Engineer: A lone tyrosine on a strand marks this site on UPF0148 protein YN1551_1488 from Saccharolobus islandicus. The target is: MTNESEVGVKKAAELLRQGATMLEEACPICKMPLFKLKNGDVVCPVHGKVYIVKSDDEEKIVKRNLQLDEIESILIDGLYLSAKKMKEDPLDSERIIQIIRYLDALERLRKIKINSSE

The starting minibinder, our first reference, is: QIFARAERSRAFRLMVDFINRLFEETLRRNPRFQLLENEEAVAEIFSRYARAVEDGEIGLREGQARLIEAIRRDERISRNLPEIYRIALRLAQ

Predicted structure:
């Protein structure tokens, strides 16, 4: 208990030295103050990344957006793999079709993401 | 994924209480702190952020955070009481 509290305080001090800003909100798990890093991320010194939301509805929106971001990353990984494999056979029409399908899916996903962020 | 609720903490009295407890604990650990040549600078730093909270320009936690950052940046203060950051972080909870 004392050791865990001291570890959290030490990590918080390190974040402050790195230019992080202490926020009004506290970690829901350990009650340590949250810190905003220079890159904009909000973290608990002990538990890592935290999302600050005003309501249950906002939490649902943030969760949905995070899921869409994850899907986008998966699609980009698949597109990248398909493109790398096309180097081995540039005239493979199945590979070219797969690449086009990934691009179409990404375009549709980004349209969904724009509408969701409103 | 960890979600926290935004708080619009507000109380000038809580910021003053935070500053008072920090000052009291600092003096307990280093009774010479008030006698240091930087006493005027310390009082200015504490007063600035308490006034900003009083005027409603910033919230309580932001006031605490800016105060802690100002204390850390001032080497004369941190040199004289290296643990002041730990005290401030504990009291801010």
């Amino acid at each position: 208990m004392t050791n865990e509290s001291e570890v959290g305080v030490k990590k918080a001090a390190e974040l402050l030295r790195q230019g992080a800003t202490m926020l009004e909100e506290a970690c829901p798990i350990c009650k340590m103050p949250l810190f905003k890093l220079k890159n904009g991320d909000v973290v608990c010194p002990v538990h890592g990344k935290v999302y600050i939301v005003k309501s249950d509805d906002e939490e649902k929106i943030v969760k949905r957006n995070l899921q869409l971001d994850e899907i986008e990353s998966i699609l980009i990984d698949g597109l990248y793999l398909s493109a790398k494999k096309m180097k081995e056979d540039p005239l493979d029409s199945e590979r070219i079709i797969q690449i086009i399908r990934y691009l179409d899916a990404l375009e549709r996903l980004r349209k969904i993401k724009i509408n969701s962020s409103e | 994924q960890i979600f926290a609720r935004a708080e619009r903490s507000r109380a000038f009295r809580l910021m003053v209480d935070f500053i008072n407890r920090l000052f009291e604990e600092t003096l307990r650990r280093n009774p010479r702190f008030q006698l240091l040549e930087n006493e005027e600078a310390v009082a200015e730093i504490f007063s600035r952020y308490a006034r900003a909270v009083e005027d409603g320009e910033i919230g309580l936690r932001e006031g605490q955070a800016r105060l802690i950052e100002a204390i850390r940046r001032d080497e004369r203060i941190s040199r004289n009481l290296p643990e002041i950051y730990r005290i401030a972080l504990r009291l801010a909870q």

Analyst: Every structure and binding effect here is computed, not measured. Each design replaces binder residues in the reference, the best design so far.

Engineer: Is it true that Glu39Ser with Glu44Arg would leave binding unaffected?

Analyst: Yes, predicted binding is essentially unaffected. Both sit in the binder's second helix, but neither version is placed reliably enough to compare contacts.

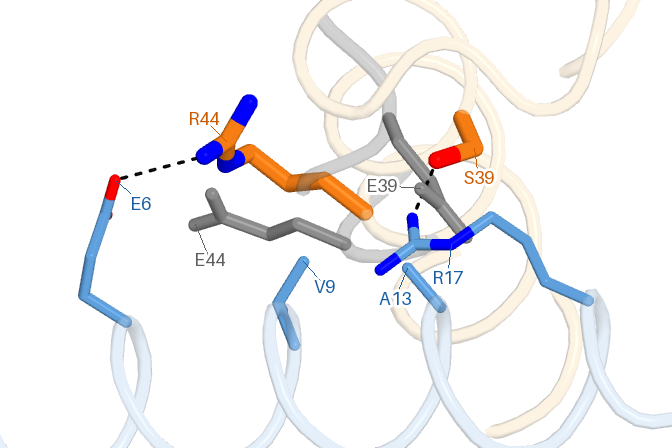
Glu39Ser and Glu44Arg near target Glu6 and Arg17, with old side chains gray and overlaid on the new pose, new ones orange and target residues blue. The close-ups each come from a single predicted structure, whose polar contacts are dashed; only those that persist from model to model count as bonds in the text.

Engineer: In which direction does Glu7Asn push binding?

Analyst: Nowhere; the prediction stays put. A binder loop loses a negative charge, and the docking remains uncertain.

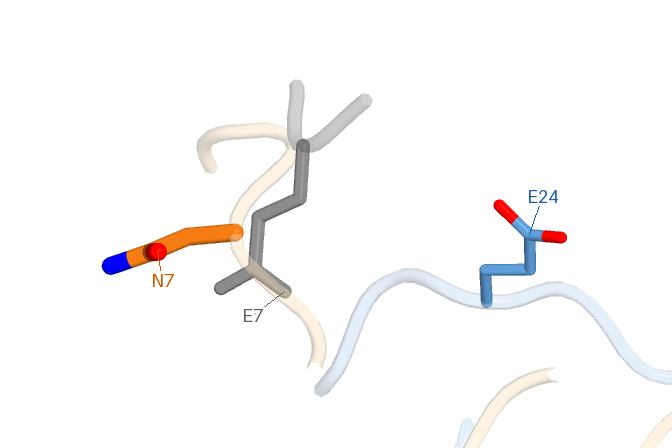
Glu7Asn beside target Glu24.

Engineer: Which direction does binding move with Glu69Thr and Arg72Met?

Analyst: Probably downward, as modelled. The binder's third helix loses two charged side chains, but there are no dependable contacts to explain the result.

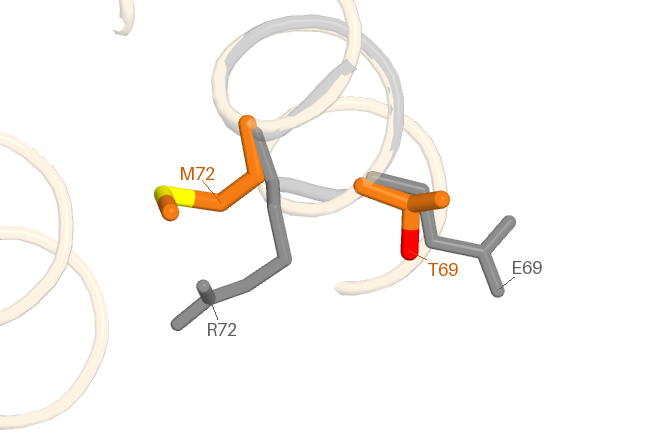
Glu69Thr and Arg72Met, old binder overlaid on the new pose, with no target residue nearby.

Engineer: Would Arg72Gln alone leave binding unaffected?

Analyst: Essentially, the predictions say. Removing this charge does little for a binder that still has no settled placement.

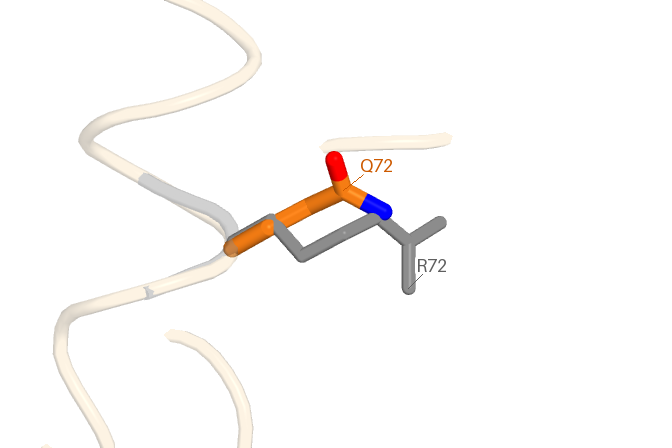
Arg72Gln, old binder overlaid on the new pose, with no target residue in range.

Engineer: In which direction do Leu36Pro and Ser47Ile push binding?

Analyst: Upward in the predictions, making this the reference. The binder now docks convincingly. In its second helix, Ile47 rests against target Val9 and Met32, while Pro36 makes no consistent contact. Isoleucine plausibly suits that nonpolar patch better than small, polar serine, though neither replacement is tested alone.

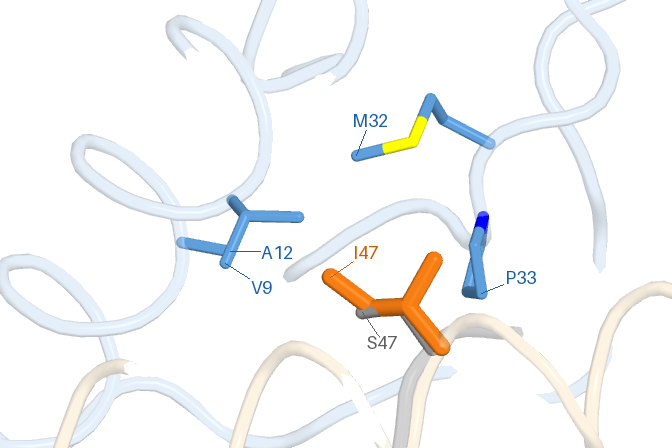
Ser47Ile near target Val9 and Met32, old binder overlaid on the new pose.

Engineer: Which way does binding move with Phe3His and Glu40Phe?

Analyst: Downward, as computed, and the docking becomes uncertain again. In the reference, Phe3 on the binder's strand nestles among target Tyr51, Val53, Glu59, Val62 and Lys63, while binder Glu40 meets target Lys10. A more polar ring may fit that pocket poorly, or the lysine may prefer an acidic neighbour.

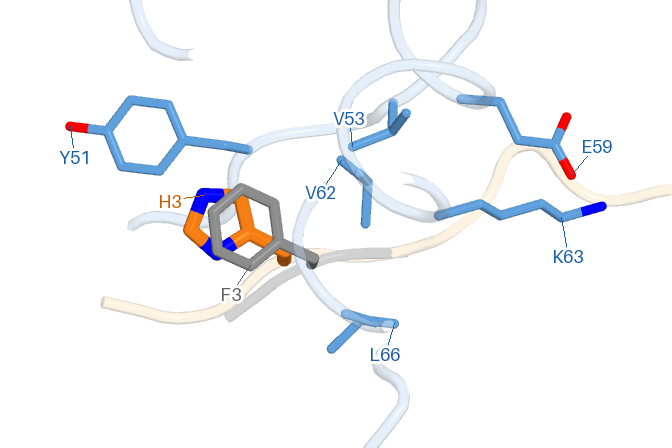
Phe3His among target Tyr51, Val53, Val62 and Lys63.

Engineer: Is it true that Glu7Asn with Glu44Arg would leave binding unaffected?

Analyst: No, predicted binding rises, and both carry forward. Binder position 44 keeps touching target Val9 and gains a salt bridge to target Glu6. Asn7 grazes target Glu24 and Glu25, although binder Arg8 loses its salt bridges to them. Shedding negative charge near these acids may help. Both replacements appear in earlier neutral designs, so perhaps they need an already seated binder.

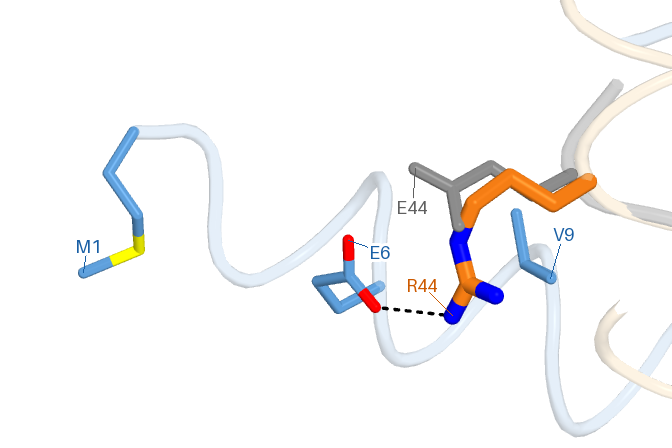
Glu44Arg beside target Glu6 and Val9.

Engineer: In which direction do Ala4Ile and Ile19Asp push binding?

Analyst: Sharply downward in the model, with no reliable docking left. Binder Ala4 normally forms backbone hydrogen bonds with target Tyr51 and Val53, and Ile19, in the first helix, lies against target Met22. Crowding the paired strands or putting a charge against methionine could each be responsible.

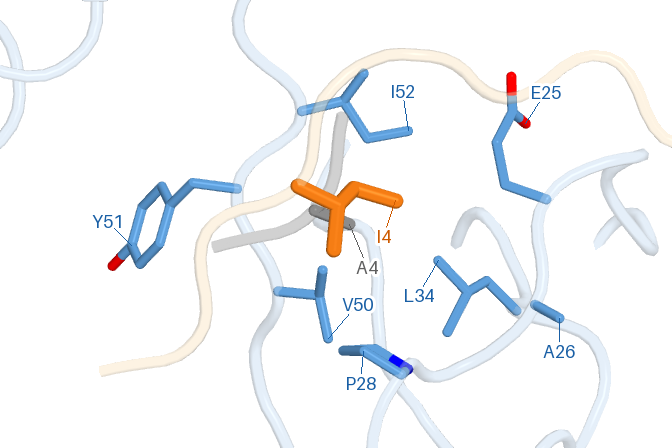
Ala4Ile near target Pro28, Val50, Tyr51 and Ile52.

Engineer: Which direction does binding move with Ala4Tyr and Arg5Asn?

Analyst: Steeply downward, by prediction, and the placement is again unreliable. A large ring may disturb the strand pairing. Meanwhile, neutral asparagine cannot reproduce the salt bridges that binder Arg5, lying against target Val53, makes with target Asp56 and Glu59.

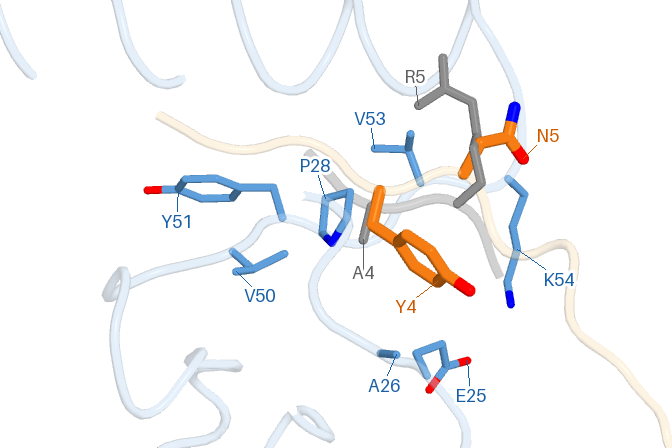
Ala4Tyr and Arg5Asn near target Pro28, Tyr51 and Val53.

Engineer: Would Phe33Met leave binding unaffected?

Analyst: Yes, computed binding is about the same. Neither side chain steadily reaches the target from this loop, and losing the contact between binder Arg51 and target Pro33 has no evident cost.

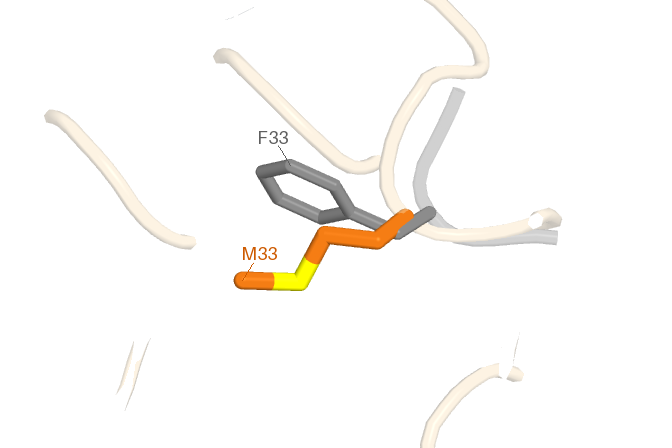
Phe33Met, with no target residue close enough to show.

Engineer: In which direction does Phe23Val push binding?

Analyst: Downward, as predicted. Both side chains touch target Leu16 from the first helix, but valine presumably covers it less fully. Several contacts elsewhere also shift, and binder Arg32 approaches target Arg17, a possible repulsion.

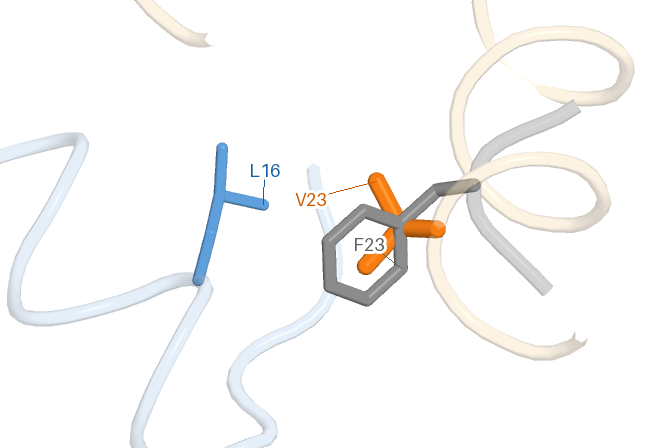
Phe23Val beside target Leu16.

Engineer: Which way does binding move with Glu39Ser alone?

Analyst: Upward in the model, so this becomes the reference. Serine trades a salt bridge with target Arg17 for a hydrogen bond. Binder Phe33 now reaches target Leu16 and Arg17, and binder Arg28 hydrogen-bonds to the backbone of target Gly19. The shorter side chain may let the surfaces settle closer.

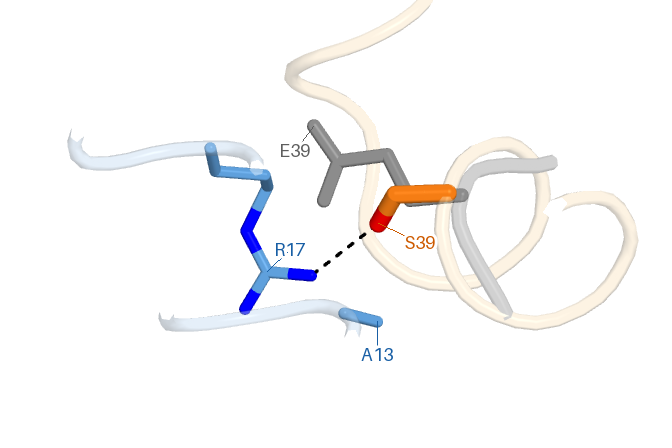
Glu39Ser beside target Ala13 and Arg17.

Engineer: Is it true that Ala4Met with Arg5Ser would leave binding unaffected?

Analyst: No, binding is expected to drop. Met4 keeps the backbone hydrogen bonds and adds contacts including target Pro28, Leu34 and Val50, but Ser5 loses the salt bridges to target Asp56 and Glu59. That loss may outweigh the packing, though the two effects are not separated.

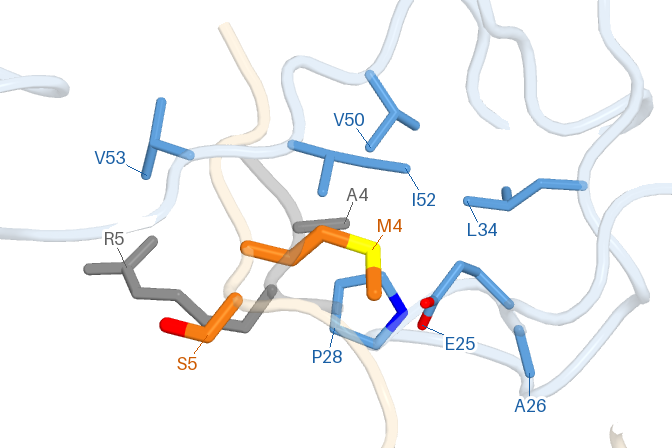
Ala4Met and Arg5Ser near target Pro28, Leu34, Val50 and Val53.

Engineer: In which direction does Ala6Glu push binding?

Analyst: Nowhere; predicted binding holds steady. This loop alanine only brushes target Glu25, Ile52 and Val53. Glutamate leans on target Lys54 without forming a salt bridge, and gains and losses elsewhere may cancel.

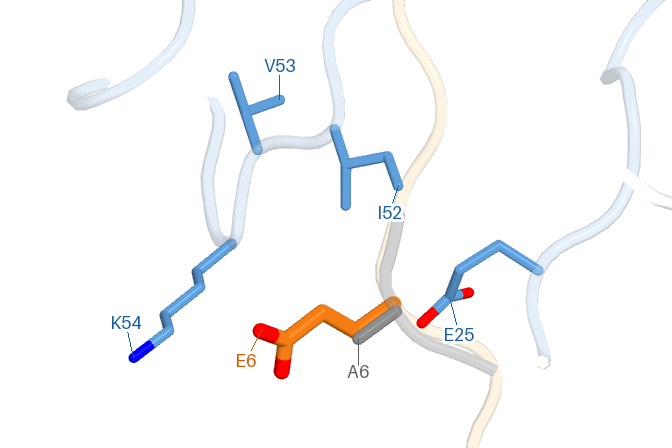
Ala6Glu near target Glu25, Val53 and Lys54.

Engineer: Which direction does binding move with Ile2Asp and Glu40Tyr?

Analyst: It stays flat in the predictions. Asp2 gives up packing against target Pro28, Ile29, His47 and Val50 but keeps the backbone hydrogen bond to target Tyr51. Tyr40 retains target Lys10 and exchanges target Ala13 for Glu6 and Val9. The replacements could be individually harmless or offset each other.

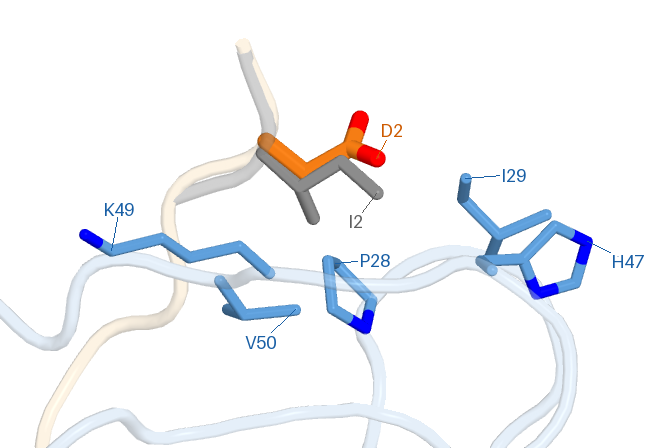
Ile2Asp near target Pro28, Ile29, His47 and Val50.

Engineer: Would Val16Tyr with Glu40Tyr leave binding unaffected?

Analyst: No, modelled binding falls sharply, and reliable docking disappears. Val16, in the binder's first helix, normally fits against target Met22, Leu23 and Glu24, where tyrosine may be too large. Tyr40 is tolerated in the previous pair, which points toward Tyr16 without proving it.

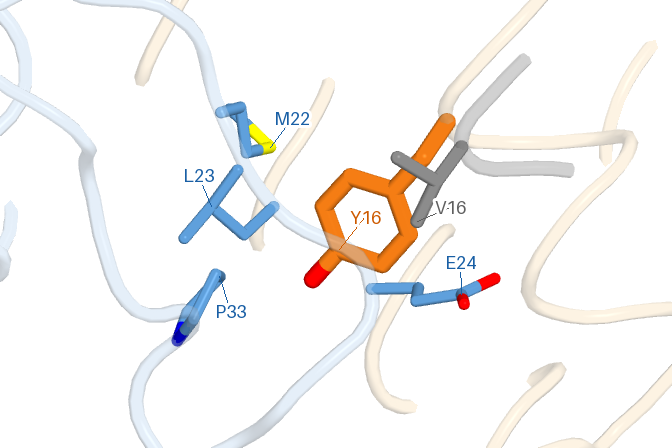
Val16Tyr beside target Met22, Leu23 and Glu24.

Engineer: In which direction does Phe12Ala push binding?

Analyst: Upward, as computed, and it is kept. The ring on the first helix presses against target Glu24, which alanine merely skims. Binder Ala6 and Asn7 gain hydrogen bonds to the target backbone at Val53 and Glu24, though binder Arg28 and Phe33 each lose a contact. Removing bulk beside the acid may let the binder's loop settle.

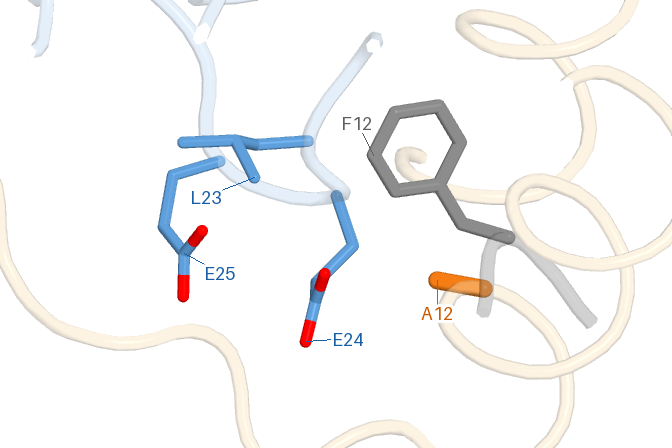
Phe12Ala near target Leu23, Glu24 and Glu25.

Engineer: Which design is best overall?

Analyst: That last one, predicted to bind far better than the start. It carries Glu7Asn, Phe12Ala, Leu36Pro, Glu39Ser, Glu44Arg and Ser47Ile: QIFARANRSRAARLMVDFINRLFEETLRRNPRFQLPENSEAVARIFIRYARAVEDGEIGLREGQARLIEAIRRDERISRNLPEIYRIALRLAQ

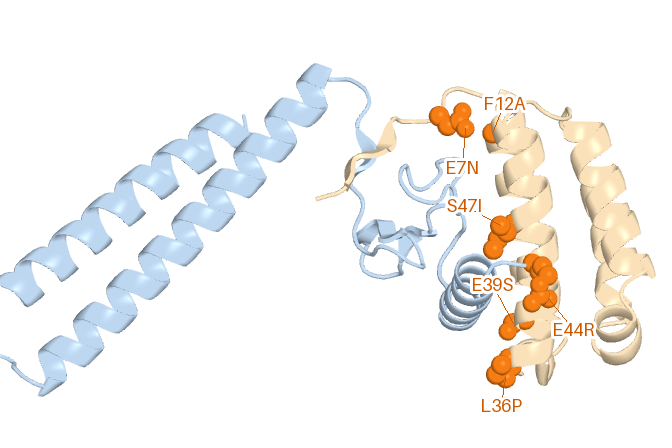
The final complex, target pale blue and binder pale orange, with side chains that differ from the start as orange spheres.

Engineer: What does this target want from a binder?

Analyst: The predictions favor a strand paired with target Tyr51 and Val53, carrying nonpolar Phe3, small Ala4 and a positive Arg5 facing target Asp56 and Glu59. Near target Glu24, they favor neutral Asn7 and small Ala12. The binder's first helix supplies hydrophobic Val16 and Ile19 against target Met22, and a large Phe23 against target Leu16.

In the second helix, alongside Pro36, they favor compact, polar Ser39 at target Arg17, positive Arg44 at target Glu6, and hydrophobic Ile47 on target Val9 and Met32.

They disfavor shrinking binder Phe23 to valine. With less certainty, because the evidence comes from paired replacements, they also disfavor histidine at binder position 3, bulk at 4 or 16, losing the arginine at 5, and an acid at 19.